The target was a Fido domain-containing protein from Actinomycetes: MTEYLDANDVIQIAEITLGGRVGVRDWGLLQSAVARPQASVFGEDAYPTLFDKAAALLHSVSSNHSLVDGNKRTGWASAAVFLHINGHPLKEPLDEDAAEEFVLAVAQSQLSNPEIANRLRLFVA

The starting binder was a nanobody, numbered sequentially along its chain: QLQLVESGGGLVQAGGSMRLSCAASRNIQFYDVGWHRQAPGKQRELVAKIEYGKLTYADSVKGRFTISRDNTKNTVYLQMNSLKVEDTAVYYCAAIPFWMGIRYWGQGTQVTVSS

Structure prediction before any mutation:
Amino acid sequence: MTEYLDANDVIQIAEITLGGRVGVRDWGLLQSAVARPQASVFGEDAYPTLFDKAAALLHSVSSNHSLVDGNKRTGWASAAVFLHINGHPLKEPLDEDAAEEFVLAVAQSQLSNPEIANRLRLFVA
Amino acid sequence: QLQLVESGGGLVQAGGSMRLSCAASRNIQFYDVGWHRQAPGKQRELVAKIEYGKLTYADSVKGRFTISRDNTKNTVYLQMNSLKVEDTAVYYCAAIPFWMGIRYWGQGTQVTVSS
């Protein structure tokens, strides 16, 4: 069974990432972002693989501005947590420069969801 | 910043048991956690860790030590049974967030096993 994150999980992840309390600019956008991995189209998963689901989460959190600050970092952290709790921890050591460049491209909507998913596989063990 | 505080160390006779606790300053559900130890003149070594449900133990402690965690109490435990003199060390609690390579350490607690 796939383990999913809810809005409270993402807020906790953001608080850890930013080192403090996190402002939520738009609760509707936050809830939409955390629901995205479970979306269905015509009765089927819109994001069928774990990496498709992680990609949807990363893109939505990083780009939809649901938080006052830290959307990109929280998007990355949330996708990494999602993959980790589903059996795919990040590689150690992490190529931090590559990860930063990748997240920036995702947040600017430069990549399709399948491209994001394929690139995420390069960061997990 | 996450702070970790170990407790439960002290003096114990060989063959005895001891339980270490590590209190975290915040919820640790999204952290991998572990215990390391450092004997005098030795390098710090892994004793046990939990990586999202996967338990790993050093060969020297398998079958004698058990790591566990209670996320509702933000606490990590190390149950140490059948203690040997060579288990004498400062024991450190460690935690790593799932998405970052930064490891947080406690200050350590001394465990001394006498013959």

All structures and binding outcomes here were predicted by computer, not measured at the bench.

The first variant combined Q29G in CDR1 with Y52L in CDR2. The binder's Gln29 had hydrogen-bonded to target Gln12, and its Tyr52 had rested against target His84 and Ile85. Computed binding was essentially unchanged, and the starting design remained the incumbent. Glycine gave up the hydrogen bond, while leucine covered the same residues as tyrosine, suggesting that neither the bond nor the ring was essential in this setting.

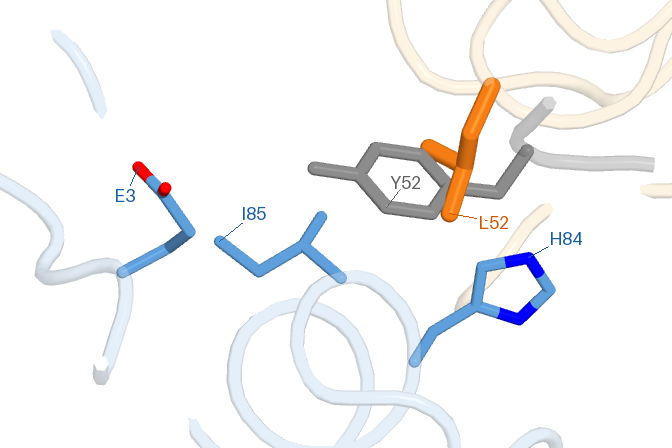
Y52L beside target Glu3, His84 and Ile85, with the old side chain gray, the new one orange and target residues blue. Each close-up shows one of several predicted models, with close polar atoms joined by dashes; some don't hold up in repeat predictions, and the text doesn't count them.

G53K changed a CDR2 glycine that had no lasting contact with the target. The modelled interface improved greatly, and this variant became the incumbent. The new lysine formed a salt bridge with Glu3, in a target loop. The binder's neighboring Tyr52 left target His84 to pack against and hydrogen-bond with that same glutamate, and binder Met100 reached target Leu90. Engaging one acidic side chain with adjacent residues probably anchored CDR2.

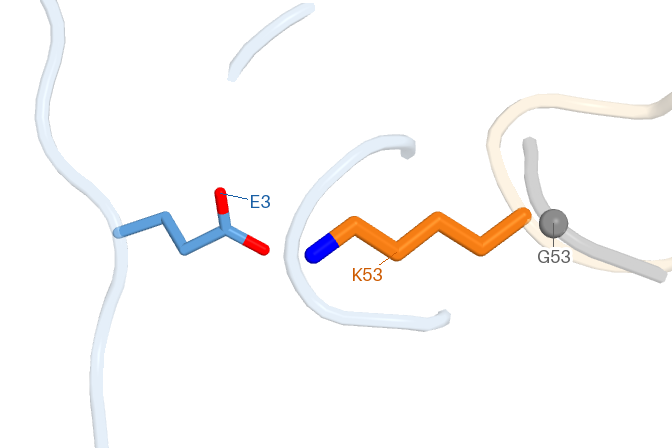
G53K with target Glu3.

Y31W and Y52L replaced the binder's Tyr31, which lay against target Ile16, and its Tyr52, which now contacted target Glu3 and Ile85. The pair underperformed badly in silico and was dropped. Tryptophan only grazed Ile16, leucine settled on target His84 and Ile85, and binder Lys53 lost its salt bridge. Leucine may have become costly now that there was a hold on Glu3 to lose, although the bulkier tryptophan could share the blame.

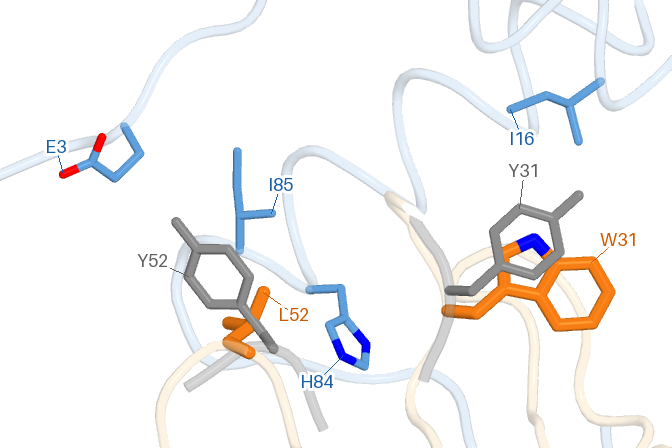
Y31W and Y52L with target Glu3, Ile16, His84 and Ile85.

F30I came with Y52H. The binder's Phe30 had nestled among target Asp9, Gln12, Ile13 and Val81, all in helices, while its Tyr52 held target Glu3 and Ile85. Computed binding fell steeply, and the incumbent stayed. Neither new side chain could be placed reliably, so the contacts offered no explanation.

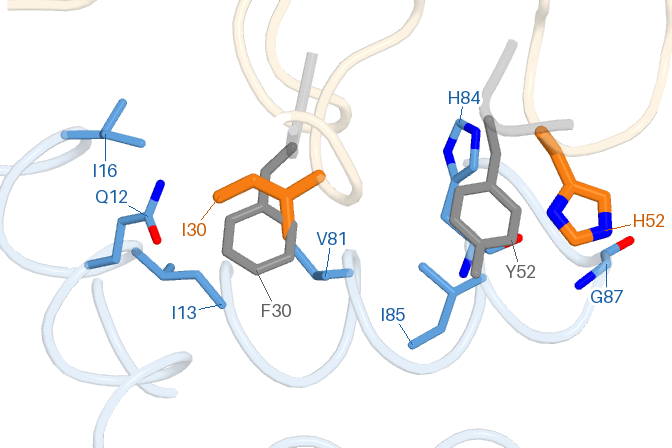
F30I and Y52H amid target residues including Gln12, Ile13, Val81 and Ile85.

Y52F removed only the hydroxyl from the binder tyrosine that hydrogen-bonded to target Glu3. This variant was expected to be a much weaker binder and was not kept. Phenylalanine still touched target Ile85 but lost contact with Glu3, which pointed to the hydroxyl as an important part of the grip.

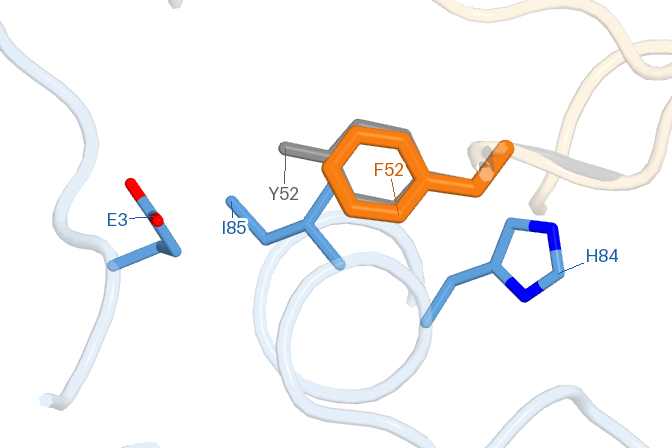
Y52F with target Glu3, His84 and Ile85.

Y52N put a short amide in place of the same ring between target Glu3 and Ile85. Computed binding went down, so tyrosine stayed. Asparagine lay against target His84 and Ile85 and hydrogen-bonded to the latter's backbone. That bond may have partly made up for losing Glu3.

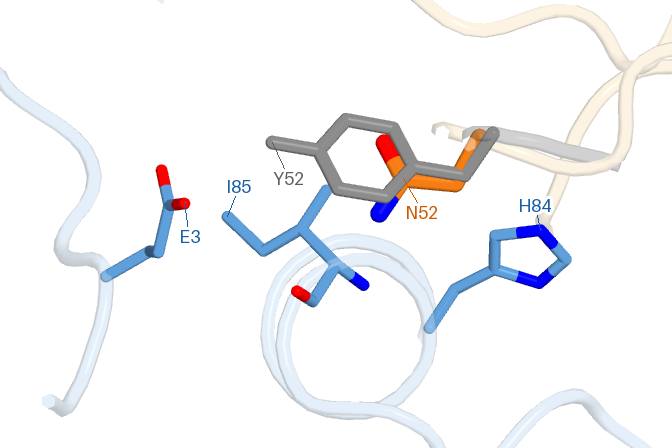
Y52N near target Glu3, His84 and Ile85.

I28V in CDR1 and I96K in CDR3 changed isoleucines that had no persistent target contacts. The variant outperformed the incumbent in silico, and both changes were carried forward. Valine remained unengaged, whereas lysine formed a salt bridge with target Glu92. Binder Glu51 took over from binder Asp32 in hydrogen-bonding to target His84, and binder Trp99 bonded to target Thr17, though binder Met100 lost its contacts with target Leu90 and Glu92. The new charge pair was the likelier cause, but neither change was tested alone.

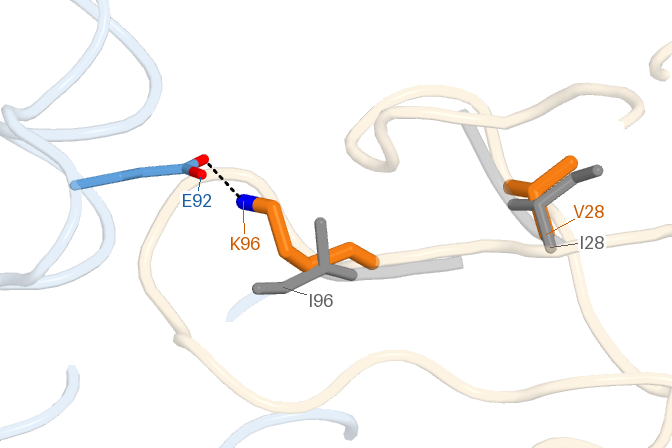
I96K and I28V with target Glu92.

R26K was paired with Y52F. The binder's Arg26, in CDR1, had leaned on target Ile16, and its Tyr52 still bonded to target Glu3. The modelled interface deteriorated, and neither change was retained. Lysine merely brushed target Ile16 and Gly19. Phenylalanine packed against target Glu3 and Ile85 without the hydrogen bond, again consistent with a role for the hydroxyl.

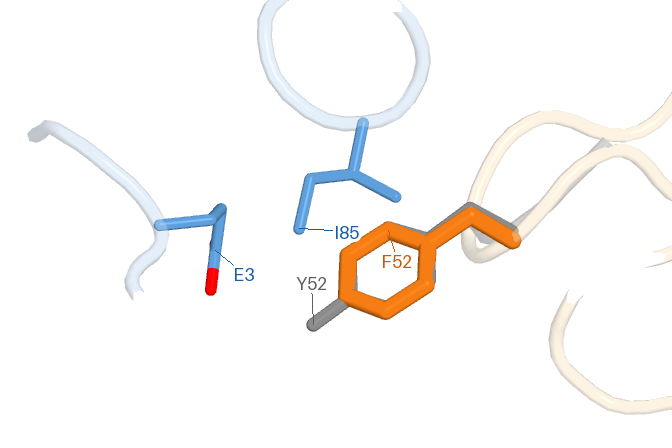
Y52F beside target Glu3 and Ile85.

F30H changed the binder ring that by now touched target Leu5, Asp9, Gln12, Ile13 and Val81. Computed binding dropped sharply, leaving the incumbent in place. Histidine kept most of those neighbors and hydrogen-bonded to Gln12, but lost Leu5. A polar ring was probably a poor match for the hydrophobic side chains lining this site.

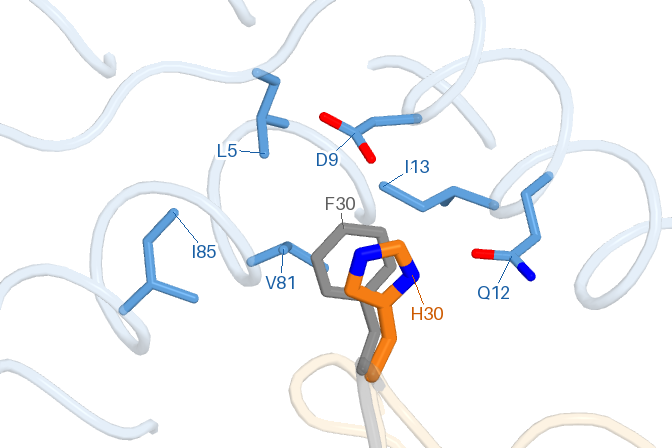
F30H among target Leu5, Asp9, Gln12, Ile13, Val81 and Ile85.

Y52K introduced a positive charge where the binder's tyrosine met target Glu3 and Ile85. It underperformed in silico and was set aside. Lysine formed a salt bridge with Glu3 and still touched Ile85, while binder Glu51 lost its bond to target His84. A flexible chain may have held these partners less well than a rigid, hydroxyl-tipped ring.

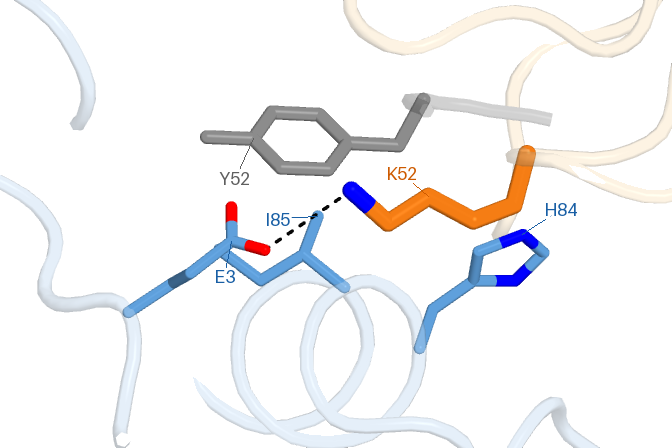
Y52K with target Glu3, His84 and Ile85.

F30N put a small polar side chain where the binder's phenylalanine contacted target Leu5, Asp9, Gln12, Ile13 and Val81. The modelled interface deteriorated severely, and phenylalanine was kept. Of those partners, asparagine reached only Val81, and binder Lys96 lost its salt bridge as well. As with histidine, the site appeared to need a large nonpolar surface.

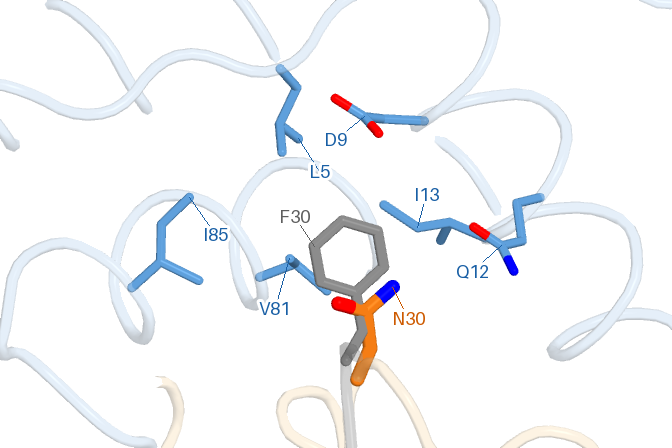
F30N among target Leu5, Asp9, Gln12, Ile13, Val81 and Ile85.

E51S and G101N changed the binder's Glu51, which hydrogen-bonded to target His84, and a CDR3 glycine with no stable target contact. Computed binding went up, making this variant the incumbent. Serine preserved the bond to His84. Asparagine packed against target Pro93 and Leu94 and hydrogen-bonded to the Leu94 backbone and to target Glu96. This added foothold plausibly explained the gain, though removing the glutamate's charge could also have helped. Binder Asp32 now sat near the like-charged target Glu92.

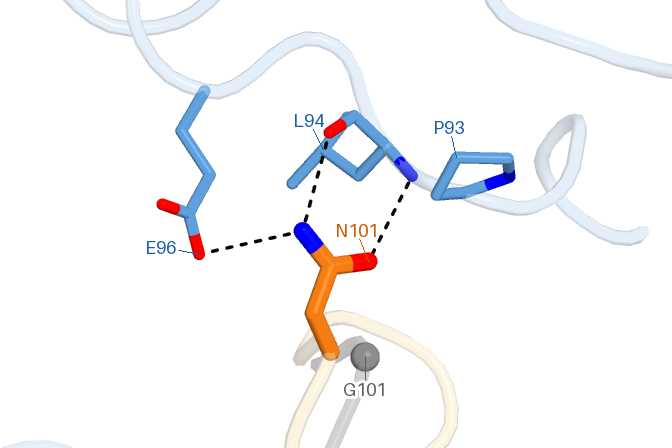
G101N with target Pro93, Leu94 and Glu96.

S51V exchanged the binder serine bonded to target His84 for a nonpolar residue. The result was expected to be a weaker binder, and serine stayed. Valine touched His84 without a hydrogen bond, and binder Arg26 lost a salt bridge to target Glu15. The histidine seemed to prefer a polar partner, which both serine and glutamate had supplied.

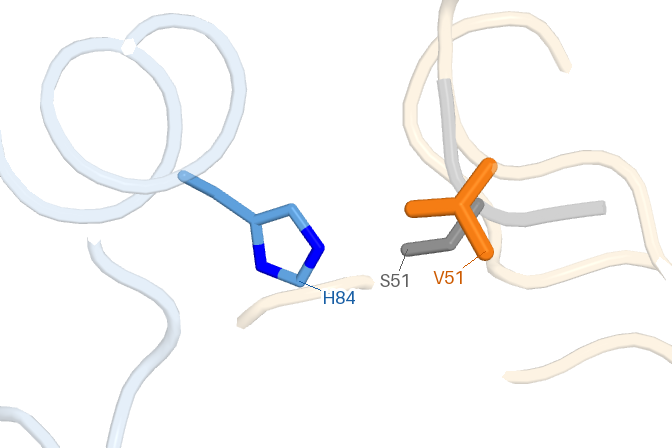
S51V beside target His84.

K53Y and F98H replaced the binder lysine paired with target Glu3 and a CDR3 phenylalanine lying on target Val81 and His84. The variant underperformed by a wide margin in silico and was discarded. The new tyrosine lay against target His84 and Gly87, binder Tyr52 also let go of Glu3, and the new histidine kept only His84. Losing Glu3 was a likely cause, but its effect could not be separated from the reduced CDR3 packing.

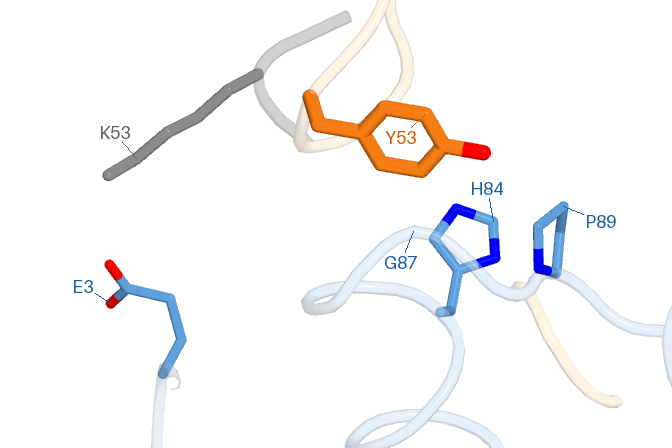
K53Y with target Glu3, His84, Gly87 and Pro89.

D32T changed the binder aspartate that sat close to target Glu92. Computed binding held about level, so the incumbent stood. Threonine removed the pairing of like charges and made only glancing contact with target His84, suggesting that any repulsion had cost little.

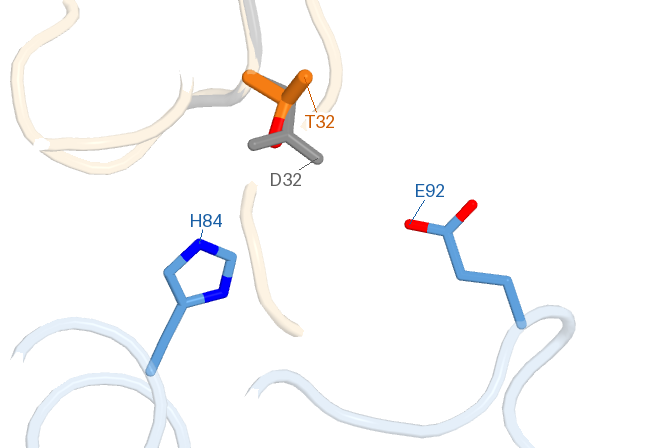
D32T with target His84 and Glu92.

F30R and S51F changed the binder's Phe30, seated among target Leu5, Asp9, Gln12, Ile13 and Val81, and its Ser51, bonded to target His84. This variant was expected to be a far weaker binder and was not adopted. The placement of both new residues was too uncertain to interpret, although earlier single changes suggested that both positions were sensitive.

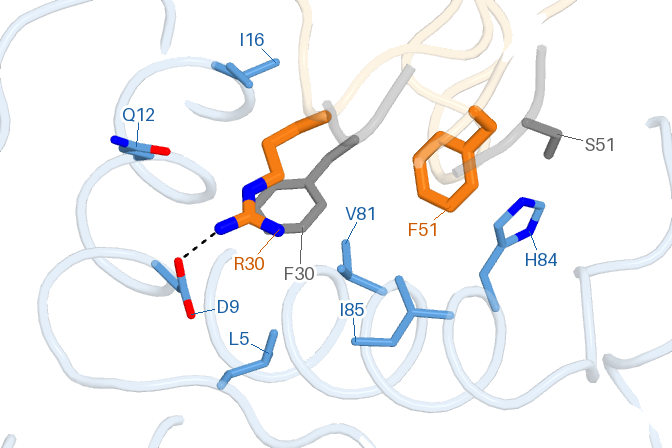
F30R and S51F amid target residues including Leu5, Asp9, Val81 and His84.

Q29R and F98W altered the binder glutamine bonded to target Gln12 and the binder phenylalanine on target Val81 and His84. The variant performed on a par with the incumbent in silico and did not replace it. Arginine formed a salt bridge with target Asp9, and tryptophan extended to target Ile85, but binder Phe30 lost target Leu5 and Gln12. The gains and losses may have cancelled.

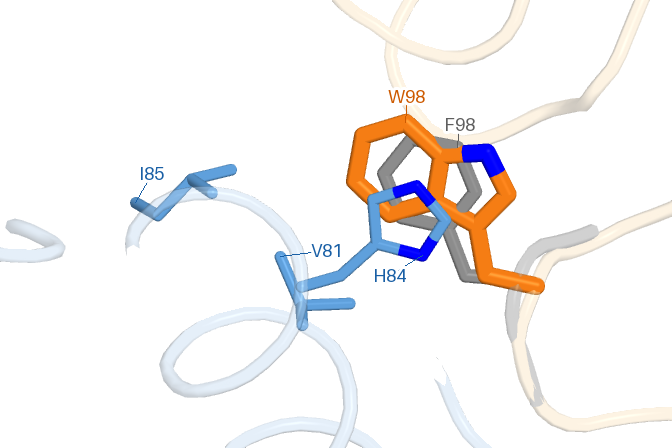
F98W with target Val81, His84 and Ile85.

The best design overall carried I28V, E51S, G53K, I96K and G101N. Its interface was predicted with confidence, and it was expected to be a much stronger binder than the start: QLQLVESGGGLVQAGGSMRLSCAASRNVQFYDVGWHRQAPGKQRELVAKISYKKLTYADSVKGRFTISRDNTKNTVYLQMNSLKVEDTAVYYCAAKPFWMNIRYWGQGTQVTVSS

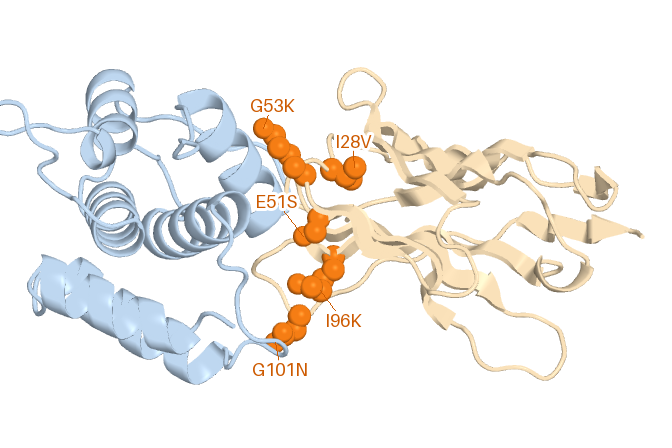
The final complex, with the target pale blue, the binder pale orange and side chains that differ from the start as orange spheres.

The predictions favored a binder that laid aromatic side chains on the target's helices and offered polar partners to its loops. On the helices, binder Phe30 fared far better than polar replacements. The binder's Tyr31, Phe98 and Trp99 completed that surface, though none was changed alone. At target Glu3, the favored arrangement was a lysine at binder position 53 beside a tyrosine at 52, with both ring and hydroxyl intact. Binder position 51 did best with a hydrogen-bonding partner for target His84. Binder Lys96, facing target Glu92, and binder Asn101, reaching target Leu94 and Glu96, each belonged to a favored pair of changes, while binder positions 29 and 32 appeared tolerant. The predictions argued against polar residues at position 30, nonpolar ones at 51, and any change that loosened the hold on target Glu3.